# Substitutions in a nanobody against bacterial calpastatin

The surface this nanobody covers is a mostly helical patch of a bacterial protein annotated as calpastatin, where two prolines lie among charged glutamates and arginines. Proline rings offer nonpolar surface, while the charged residues offer polar tips on hydrocarbon stems.

Target sequence, possibly a single domain: MSTPDEFAHFISAQNPIYGRVLEELRQGDKRSHWMWFIFPQLKGLGRSETARRYALDSLEQAERYLQHPELGPRLRECTETVMQAPEHKSAEQIFGDPDYLKFRSSMTLFDQCEPNGTFRQALDRFYDSQPDLRTLELIGRV

Starting nanobody: QVQLVESGGGLVQVGGSLRLSCVVSGSDLSSYSVGWYRQAPGKRREMVADIIRTGNTYYAGSVKGRFTISRDNAKKTSYLQMNNVKPEDTGVYYCRLVGSSLYWGQGTQVTVSS

Modelled complex:
């Protein structure tokens, strides 16, 4: 990792609340404000200051995010945890509107980095295997 | 205080096998995701394998199908089974714990010879 750490703001945002995030995901009931920095999406999808602060610039940066010794394991753990939420709950019931759309965008991005794994499984479980086409357009894959 | 000690490194012939161990003291292993990383001379440390607290495993593409990460929480130990090793597997192998905090071991040298 370069110095300064390009992901330091993710670590700072996640560390105080990571246990709460896992509990909410396990229950399938997002109740607090963490979507942008737990399930990052590609820049150009959101316009708010928070969306820009936690946006990933490119597919290459998303690959480095997954290789990060803290952030990669956390993203995988959060993704697996939400897939263990009660079987009847949809992404919209778990995350609410509009966060359920951010989850699809995030899973689409990381499926491009690590295909046919847990991120694809999340798209299959929650989105009928339909990726976020806007994310794919922005990285030149459609 | 949490400490990680890797062992099992050494010299291994191309195509051979080696098993690395990471013994953890000072905490329950079950509180952490465990990863194995490696660093070749002049290169950045890279992820090799990870076993997250949910039990699922993840591998770098270069080692998938050849390496297996596992954990035994009762023994506070993670293992990296390295099969069919290649010259590019040469490097210092580190175990890493991540949970509420991040910890690294000291590393163990693996050298693959032809």
């Amino acid at each position: 990792m370069s110095t300064p750490d390009e992901f330091a703001h993710f670590i700072s945002a996640q560390n105080p609340i990571y246990g709460r995030v896992l509990e909410e995901l396990r229950q399938g009931d997002k109740r607090s404000h963490w979507m942008w920095f737990i399930f990052p999406q590609l820049k150009g999808l959101g316009r708010s200051e928070t969306a820009r602060r936690y946006a990933l610039d490119s597919l290459e940066q998303a690959e480095r995010y997954l290789q990060h010794p803290e952030l990669g394991p956390r993203l995988r753990e959060c993704t697996e945890t939400v897939m263990q939420a009660p079987e009847h709950k949809s992404a919209e019931q778990i995350f609410g509107d509009p966060d359920y759309l951010k989850f699809r965008s995030s899973m689409t991005l990381f499926d491009q980095c690590e295909p046919n794994g847990t991120f694809r499984q999340a798209l299959d479980r929650f989105y009928d295997s339909q990726p976020d086409l806007r994310t794919l357009e922005l990285i030149g894959r459609v | 205080q949490v400490q990680l000690v890797e062992s099992g490194g050494g010299l291994v012939q191309v195509g051979g096998s080696l098993r690395l161990s990471c013994v953890v003291s000072g905490s329950d292993l079950s509180s952490y995701s465990v990863g194995w990383y490696r660093q070749a001379p002049g290169k950045r440390r890279e992820m090799v394998a990870d076993i997250i607290r949910t039990g699922n495993t993840y591998y770098a593409g270069s080692v998938k199908g050849r390496f297996t990460i596992s954990r035994d929480n009762a023994k506070k130990t993670s293992y990296l089974q390295m099969n069919n090793v290649k010259p590019e597997d040469t490097g210092v192998y580190y175990c890493r714990l991540v949970g509420s905090s991040l910890y690294w071991g000291q590393g163990t040298q693996v050298t693959v010879s032809s």

All structures and binding effects here are computed by a model that predicts and assesses interfaces; none is measured. Residues are numbered sequentially along each chain, without an antibody numbering scheme. CDR1, CDR2 and CDR3 are the binder's variable loops, supported by its framework. Each mutant is made from, and compared with, the working design, meaning the best one so far.

## Mutant 1: Val98 to Ala

Binder Val98, in CDR3, rests against target Glu70 and Pro73. What happens when it is trimmed to a methyl group?

Result: Predicted affinity rises, and Ala98 enters the working design. Alanine only grazes target Pro69, but binder Met47 gains a backbone hydrogen bond to target Gln67. The smaller side chain may let the framework settle closer.

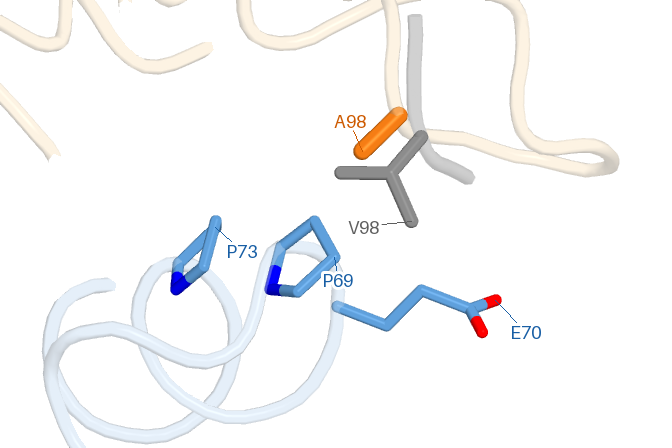
Val98 to Ala, with the old side chain in gray, the new one in orange, and target Pro69, Glu70 and Pro73 in blue. Throughout, dashed lines are the polar contacts of just the one model drawn; some don't hold up in repeat predictions, and the text doesn't count them.

## Mutant 2: Ile52 to Leu and Tyr58 to Pro

In the working design's CDR2, Ile52 contacts target Glu77 and Glu80. Binder Tyr58 lies against target Arg76, Glu80 and Thr118 and hydrogen-bonds to Glu80. How do leucine and proline fare together?

Result: The pair is predicted to strengthen binding, and both are carried forward. Leu52 meets target Pro73 and Arg76, Pro58 touches Arg76, and binder Arg53 and Thr54 gain contact with target Glu77. The loop may fit more snugly, though this mutant alone cannot credit either substitution.

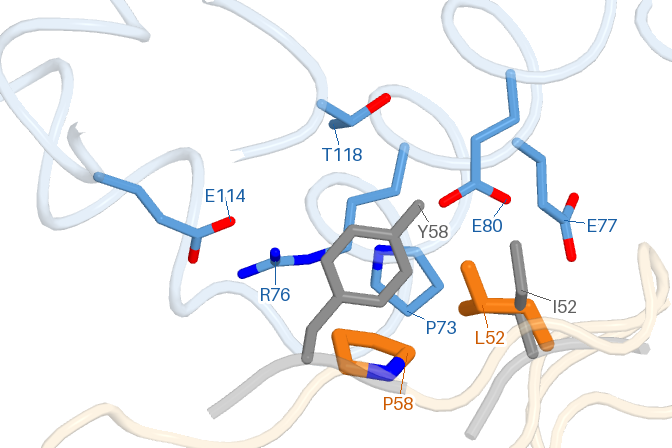
Ile52 to Leu and Tyr58 to Pro, near target Pro73, Arg76, Glu77, Glu80 and Thr118.

## Mutant 3: Leu102 to Tyr

Binder Leu102, in CDR3, sits against target Pro69 and Glu70. What does an aromatic ring do here?

Result: The predicted effect is strongly negative, so leucine stays. The binder can no longer be placed reliably on the target, perhaps because tyrosine is too bulky for this spot.

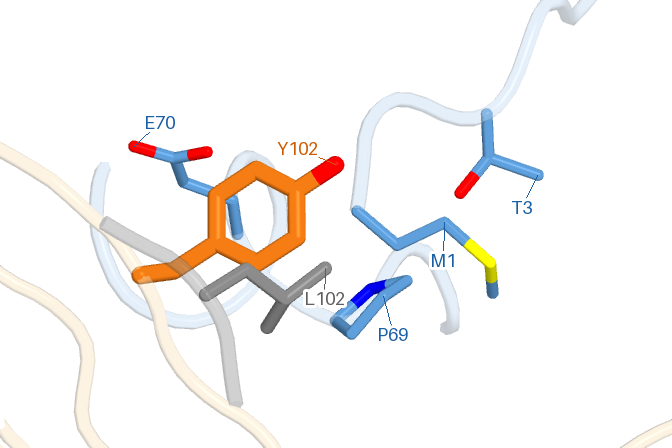
Leu102 to Tyr, with target Met1, Thr3, Pro69 and Glu70.

## Mutant 4: Leu102 to Pro

Proline is compact and nonpolar. How does it compare with binder Leu102 against target Pro69 and Glu70?

Result: Predicted affinity falls sharply, and the mutant is dropped. No dependable model of the complex emerges. Proline has less reach than leucine and restricts the backbone, so it may distort CDR3.

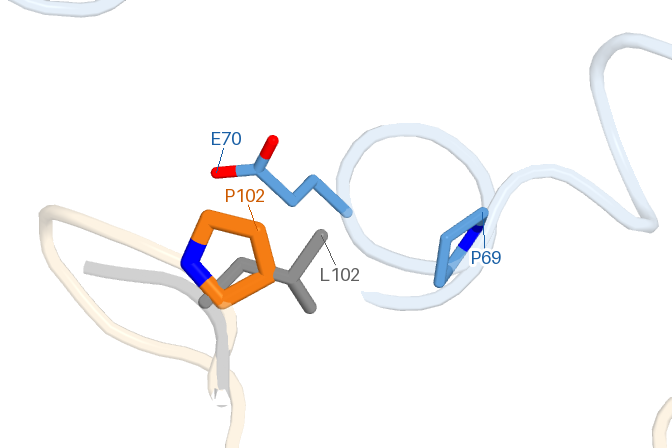
Leu102 to Pro, overlaid on the working design's pose beside target Pro69 and Glu70.

## Mutant 5: Arg53 to Tyr and Arg96 to His

Binder Arg53, in CDR2, forms a salt bridge with target Glu77. Binder Arg96, in CDR3, touches target Pro69 and hydrogen-bonds to its backbone. What follows when rings replace both arginines?

Result: The combination is predicted to be very damaging, and both arginines remain. The binder's placement becomes uncertain. Tyrosine cannot form a salt bridge and histidine has a shorter reach, so either substitution, or both, could be responsible.

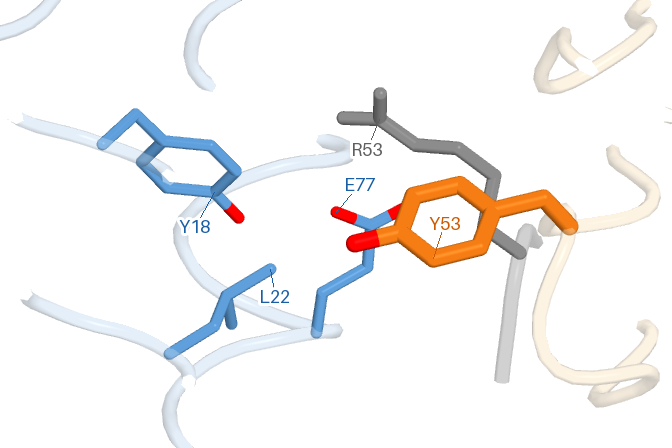
Arg53 to Tyr, overlaid on the working design's pose near target Tyr18, Leu22 and Glu77.

## Mutant 6: Ser33 to Gly

Binder Ser33, in CDR1, makes only glancing contact with target Pro73 and Glu77. What comes of removing its side chain?

Result: Predicted affinity is far lower, with no trustworthy binding orientation, and serine is retained. Such light contacts do not explain so large a loss, although glycine may loosen the loop or leave a gap.

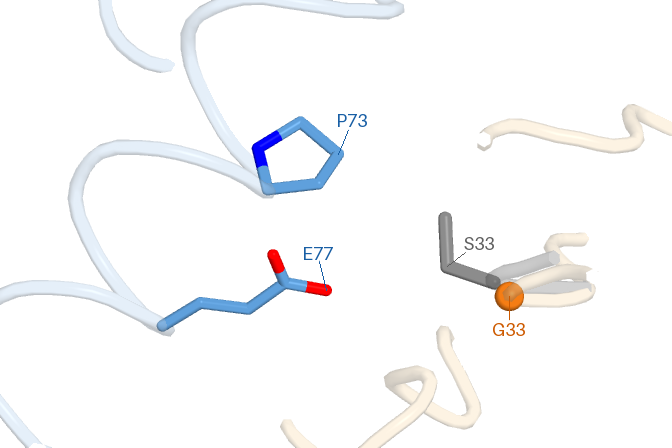
Ser33 to Gly, superimposed on the earlier pose with target Pro73 and Glu77.

## Mutant 7: Asp50 to Leu and Leu52 to Arg

In the binder's CDR2, Asp50 brushes target Pro73, while Leu52 lies against target Pro73 and Arg76. What is the effect of removing a negative charge and adding a positive one?

Result: This pair is predicted to weaken binding greatly and is discarded. The modelled complex is too uncertain to show contacts. Binder Arg52 might repel target Arg76, but its effect cannot be separated from that of Leu50.

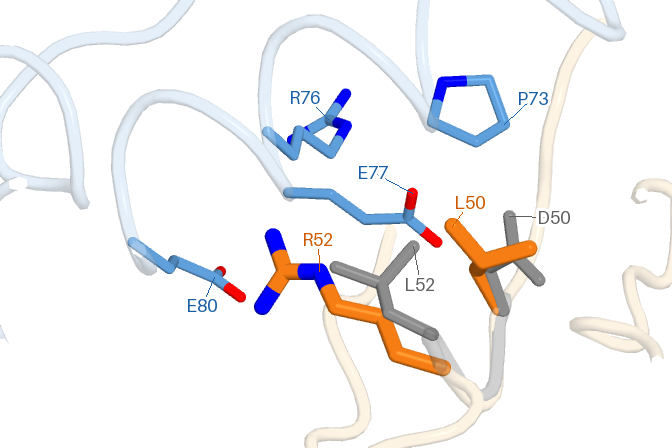
Asp50 to Leu and Leu52 to Arg, superimposed on the earlier pose with target Pro73, Arg76, Glu77 and Glu80.

## Mutant 8: Leu52 to Gln

Binder Leu52 presents a nonpolar surface to target Pro73 and Arg76. How does a neutral amide compare?

Result: Predicted affinity falls steeply, so glutamine is not adopted. The binder shifts, and Gln52 holds on to target Arg76 alone. Binder Arg53 and Thr54 lose their packing against target Glu77, and Thr54 loses its hydrogen bond to target Glu80. Nonpolar contact with target Pro73 probably helps position the loop.

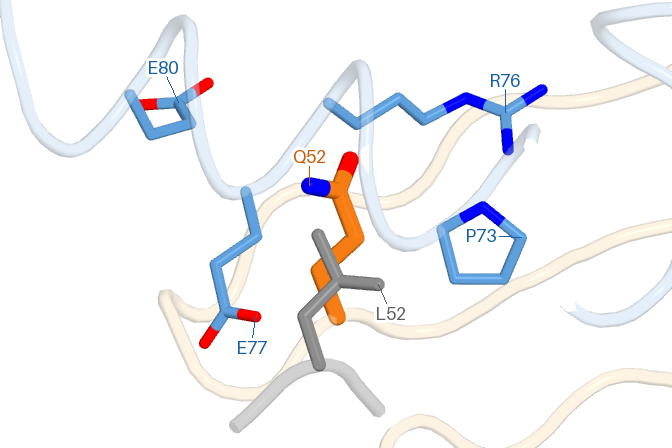
Leu52 to Gln, among target Pro73, Arg76, Glu77 and Glu80.

## Mutant 9: Leu52 to Ile

Binder Leu52, touching target Pro73 and Arg76, reverts to the starting residue. How does isoleucine fare now that binder Pro58 is present?

Result: The substitution is predicted to be advantageous and joins the working design. Ile52 keeps both contacts and adds target Glu77, perhaps because it branches nearer the backbone. This design differs from mutant 1 only by Tyr58 to Pro, which points to proline as the source of the gain in mutant 2.

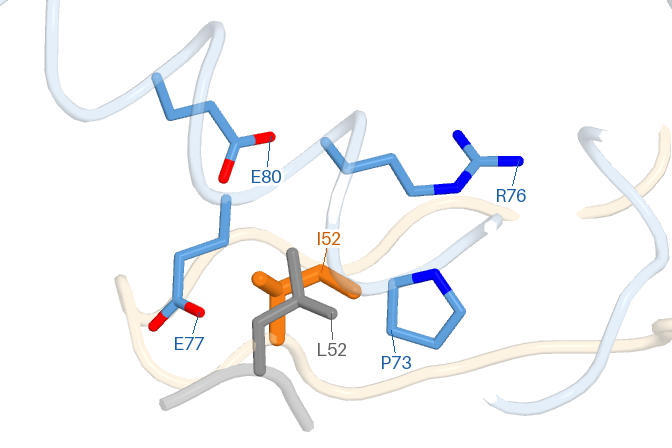
Leu52 to Ile, among target Pro73, Arg76, Glu77 and Glu80.

## Mutant 10: Ser33 to Lys

Binder Ser33 now just grazes target Pro73. What does a long, positively charged side chain bring?

Result: Lysine is predicted to weaken binding severely and is set aside. The model finds no convincing placement for the binder. Burying a charge beside the target's proline ring may be costly.

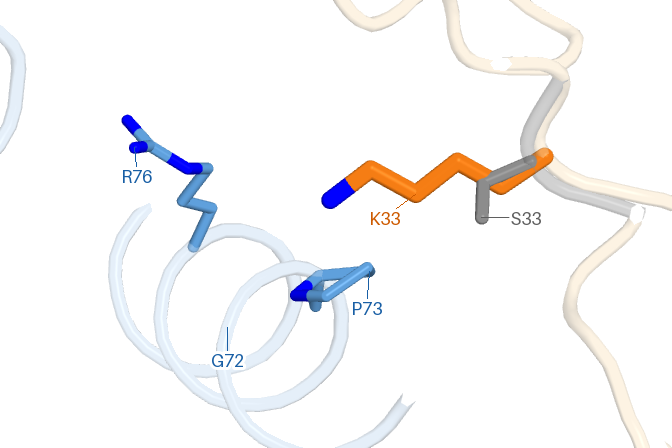
Ser33 to Lys, overlaid on the working design's pose with target Gly72, Pro73 and Arg76.

## Mutant 11: Ser33 to Asp

Aspartate is short and negatively charged. What happens when it replaces binder Ser33 at the edge of target Pro73?

Result: The predicted effect is heavily negative, leaving the working design unchanged. The binding geometry is unresolved. Aspartate may have to shed water against the proline, and target Glu77 could also repel it.

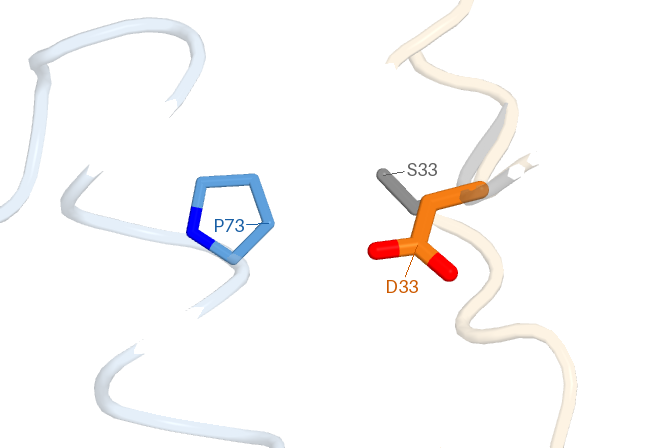
Ser33 to Asp, superimposed on the earlier pose beside target Pro73.

## Mutant 12: Ser33 to Asn

Asparagine resembles aspartate in size but is uncharged. How does it do where binder Ser33 lightly meets target Pro73?

Result: Predicted affinity is much lower, and serine stays. Again the complex cannot be modelled with confidence. Charge alone therefore seems an incomplete explanation, and polar groups larger than serine's may lack suitable partners here.

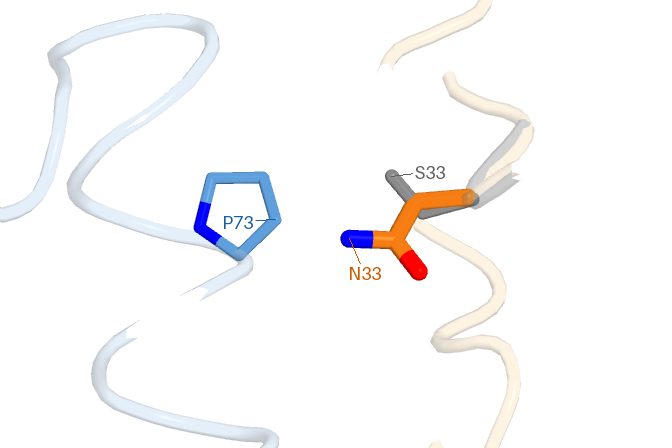
Ser33 to Asn, superimposed on the earlier pose beside target Pro73.

## Mutant 13: Asn56 to Tyr

Binder Asn56, in CDR2, both touches and hydrogen-bonds to target Glu80. What follows from exchanging its amide for a phenol ring?

Result: The exchange is predicted to be highly damaging and is not kept. Tyr56 lies against target Arg76 and Glu80 without the hydrogen bond. The binder also moves, and its Thr54 loses a hydrogen bond to Glu80. The added packing apparently cannot make up for these polar contacts.

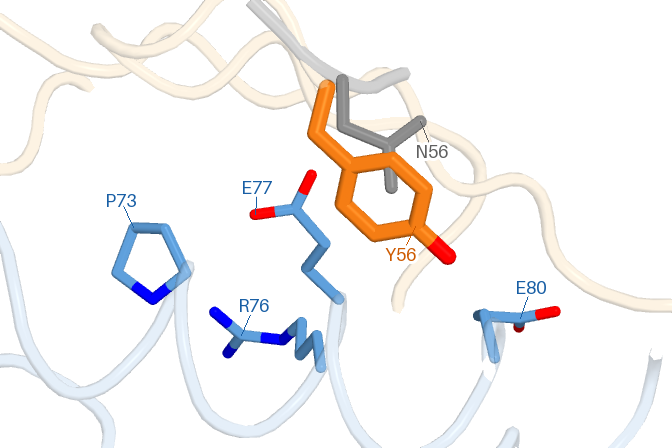
Asn56 to Tyr, with the earlier binder overlaid on the mutant's pose near target Pro73, Arg76, Glu77 and Glu80.

## Mutant 14: Leu102 to Gln

Binder Leu102 still covers target Pro69 and Glu70. What does a polar side chain of similar size do?

Result: Predicted affinity falls a long way, and the mutant is dropped. Its position on the target is in doubt, but an amide is plausibly a poor replacement for hydrocarbon against a proline ring.

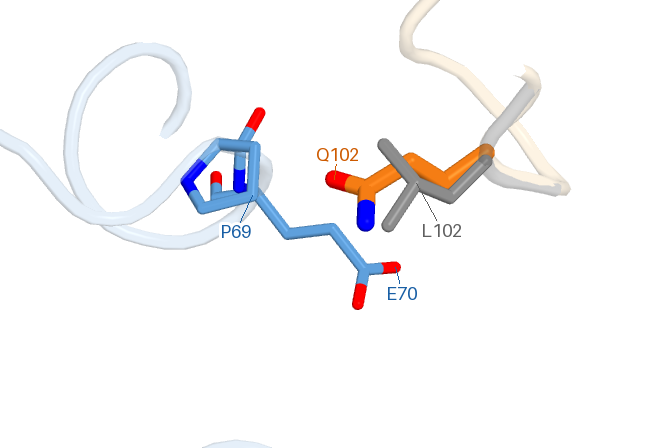
Leu102 to Gln, overlaid on the working design's pose beside target Pro69 and Glu70.

## Mutant 15: Asn56 to Glu

The amide of binder Asn56 hydrogen-bonds to target Glu80. How does a longer, acidic side chain compare?

Result: The predicted effect is strongly negative, so asparagine remains. Glu56 still touches target Glu80, but a negative charge now stands where a hydrogen-bond donor was. Repulsion and the missing bond are the likely costs.

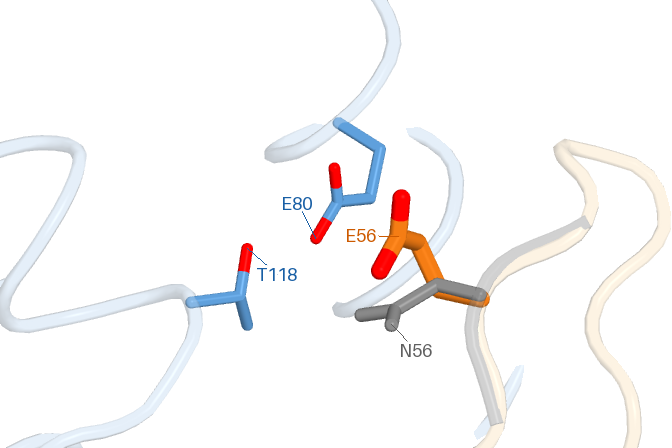
Asn56 to Glu, with target Glu80 and Thr118.

## Mutant 16: Ser33 to Met

Binder Ser33 scarcely reaches target Pro73. What happens with a flexible, sulfur-containing side chain?

Result: Predicted affinity is higher, and Met33 becomes part of the working design. It settles against target Pro73 and Glu77. Methionine probably fills space that serine and glycine leave open, without burying a polar group as lysine, aspartate or asparagine would.

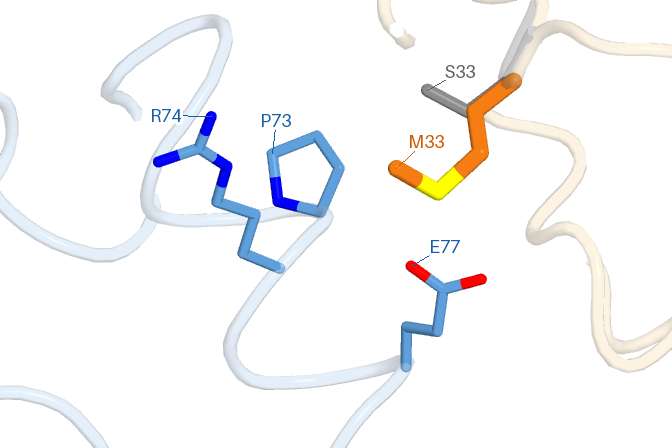
Ser33 to Met, with target Pro73, Arg74 and Glu77.

## Mutant 17: Leu102 to Val

Binder Leu102 spans target Pro69 and Glu70. How does a branched hydrocarbon with one carbon fewer perform?

Result: Valine is predicted to weaken binding markedly, and leucine is kept. Val102 touches target Glu70 but no longer Pro69. Alongside tyrosine, proline and glutamine, this suggests that the position needs leucine's reach and shape as well as its nonpolar character.

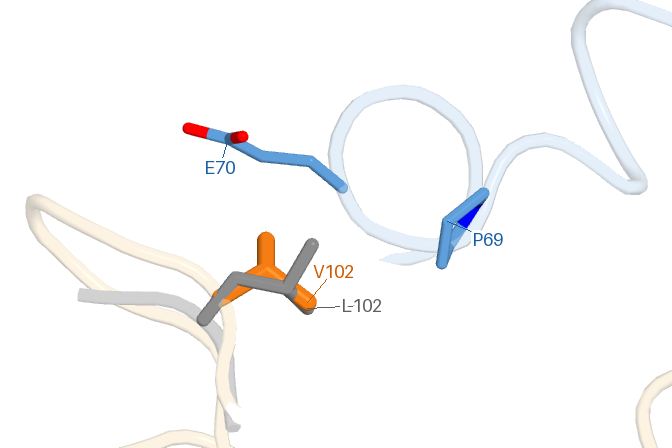
Leu102 to Val, with target Pro69 and Glu70.

## The final design

The best design overall is mutant 16, whose predicted affinity is far higher than the starting nanobody's and whose interface is modelled with confidence. It carries Ser33 to Met, Tyr58 to Pro and Val98 to Ala, with position 52 back at isoleucine.

Final nanobody: QVQLVESGGGLVQVGGSLRLSCVVSGSDLSSYMVGWYRQAPGKRREMVADIIRTGNTPYAGSVKGRFTISRDNAKKTSYLQMNNVKPEDTGVYYCRLAGSSLYWGQGTQVTVSS

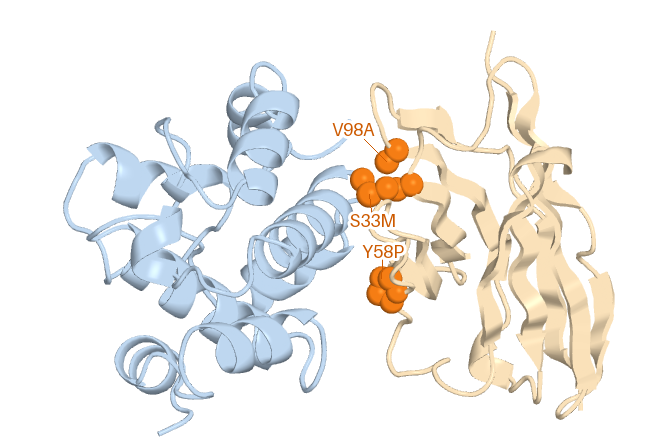
The whole final complex, with the target in pale blue, the binder in pale orange, and side chains that differ from the start as orange spheres.

## What this target wants from a binder

The predictions favor well-fitted nonpolar cover for both target prolines. Binder Met33 and Ile52 cover target Pro73 and extend to Glu77. Binder Leu102 covers target Pro69, together with the framework's Tyr37 and Trp104, which are untested. Compact residues are favored at binder positions 58 and 98, where proline and alanine do better than their larger predecessors despite touching less of the target.

Around these contacts, the favored design supplies complementary polar groups. Binder Thr54 and Asn56 hydrogen-bond to target Glu80, binder Arg53 pairs with target Glu77, and binder Arg96 hydrogen-bonds to the backbone of target Pro69. The two arginines are tested only together, so their separate importance is unknown.

The predictions argue against glycine or larger polar residues at binder position 33, a polar residue at 52, an acid or bulky ring at 56, and every tested replacement for Leu102.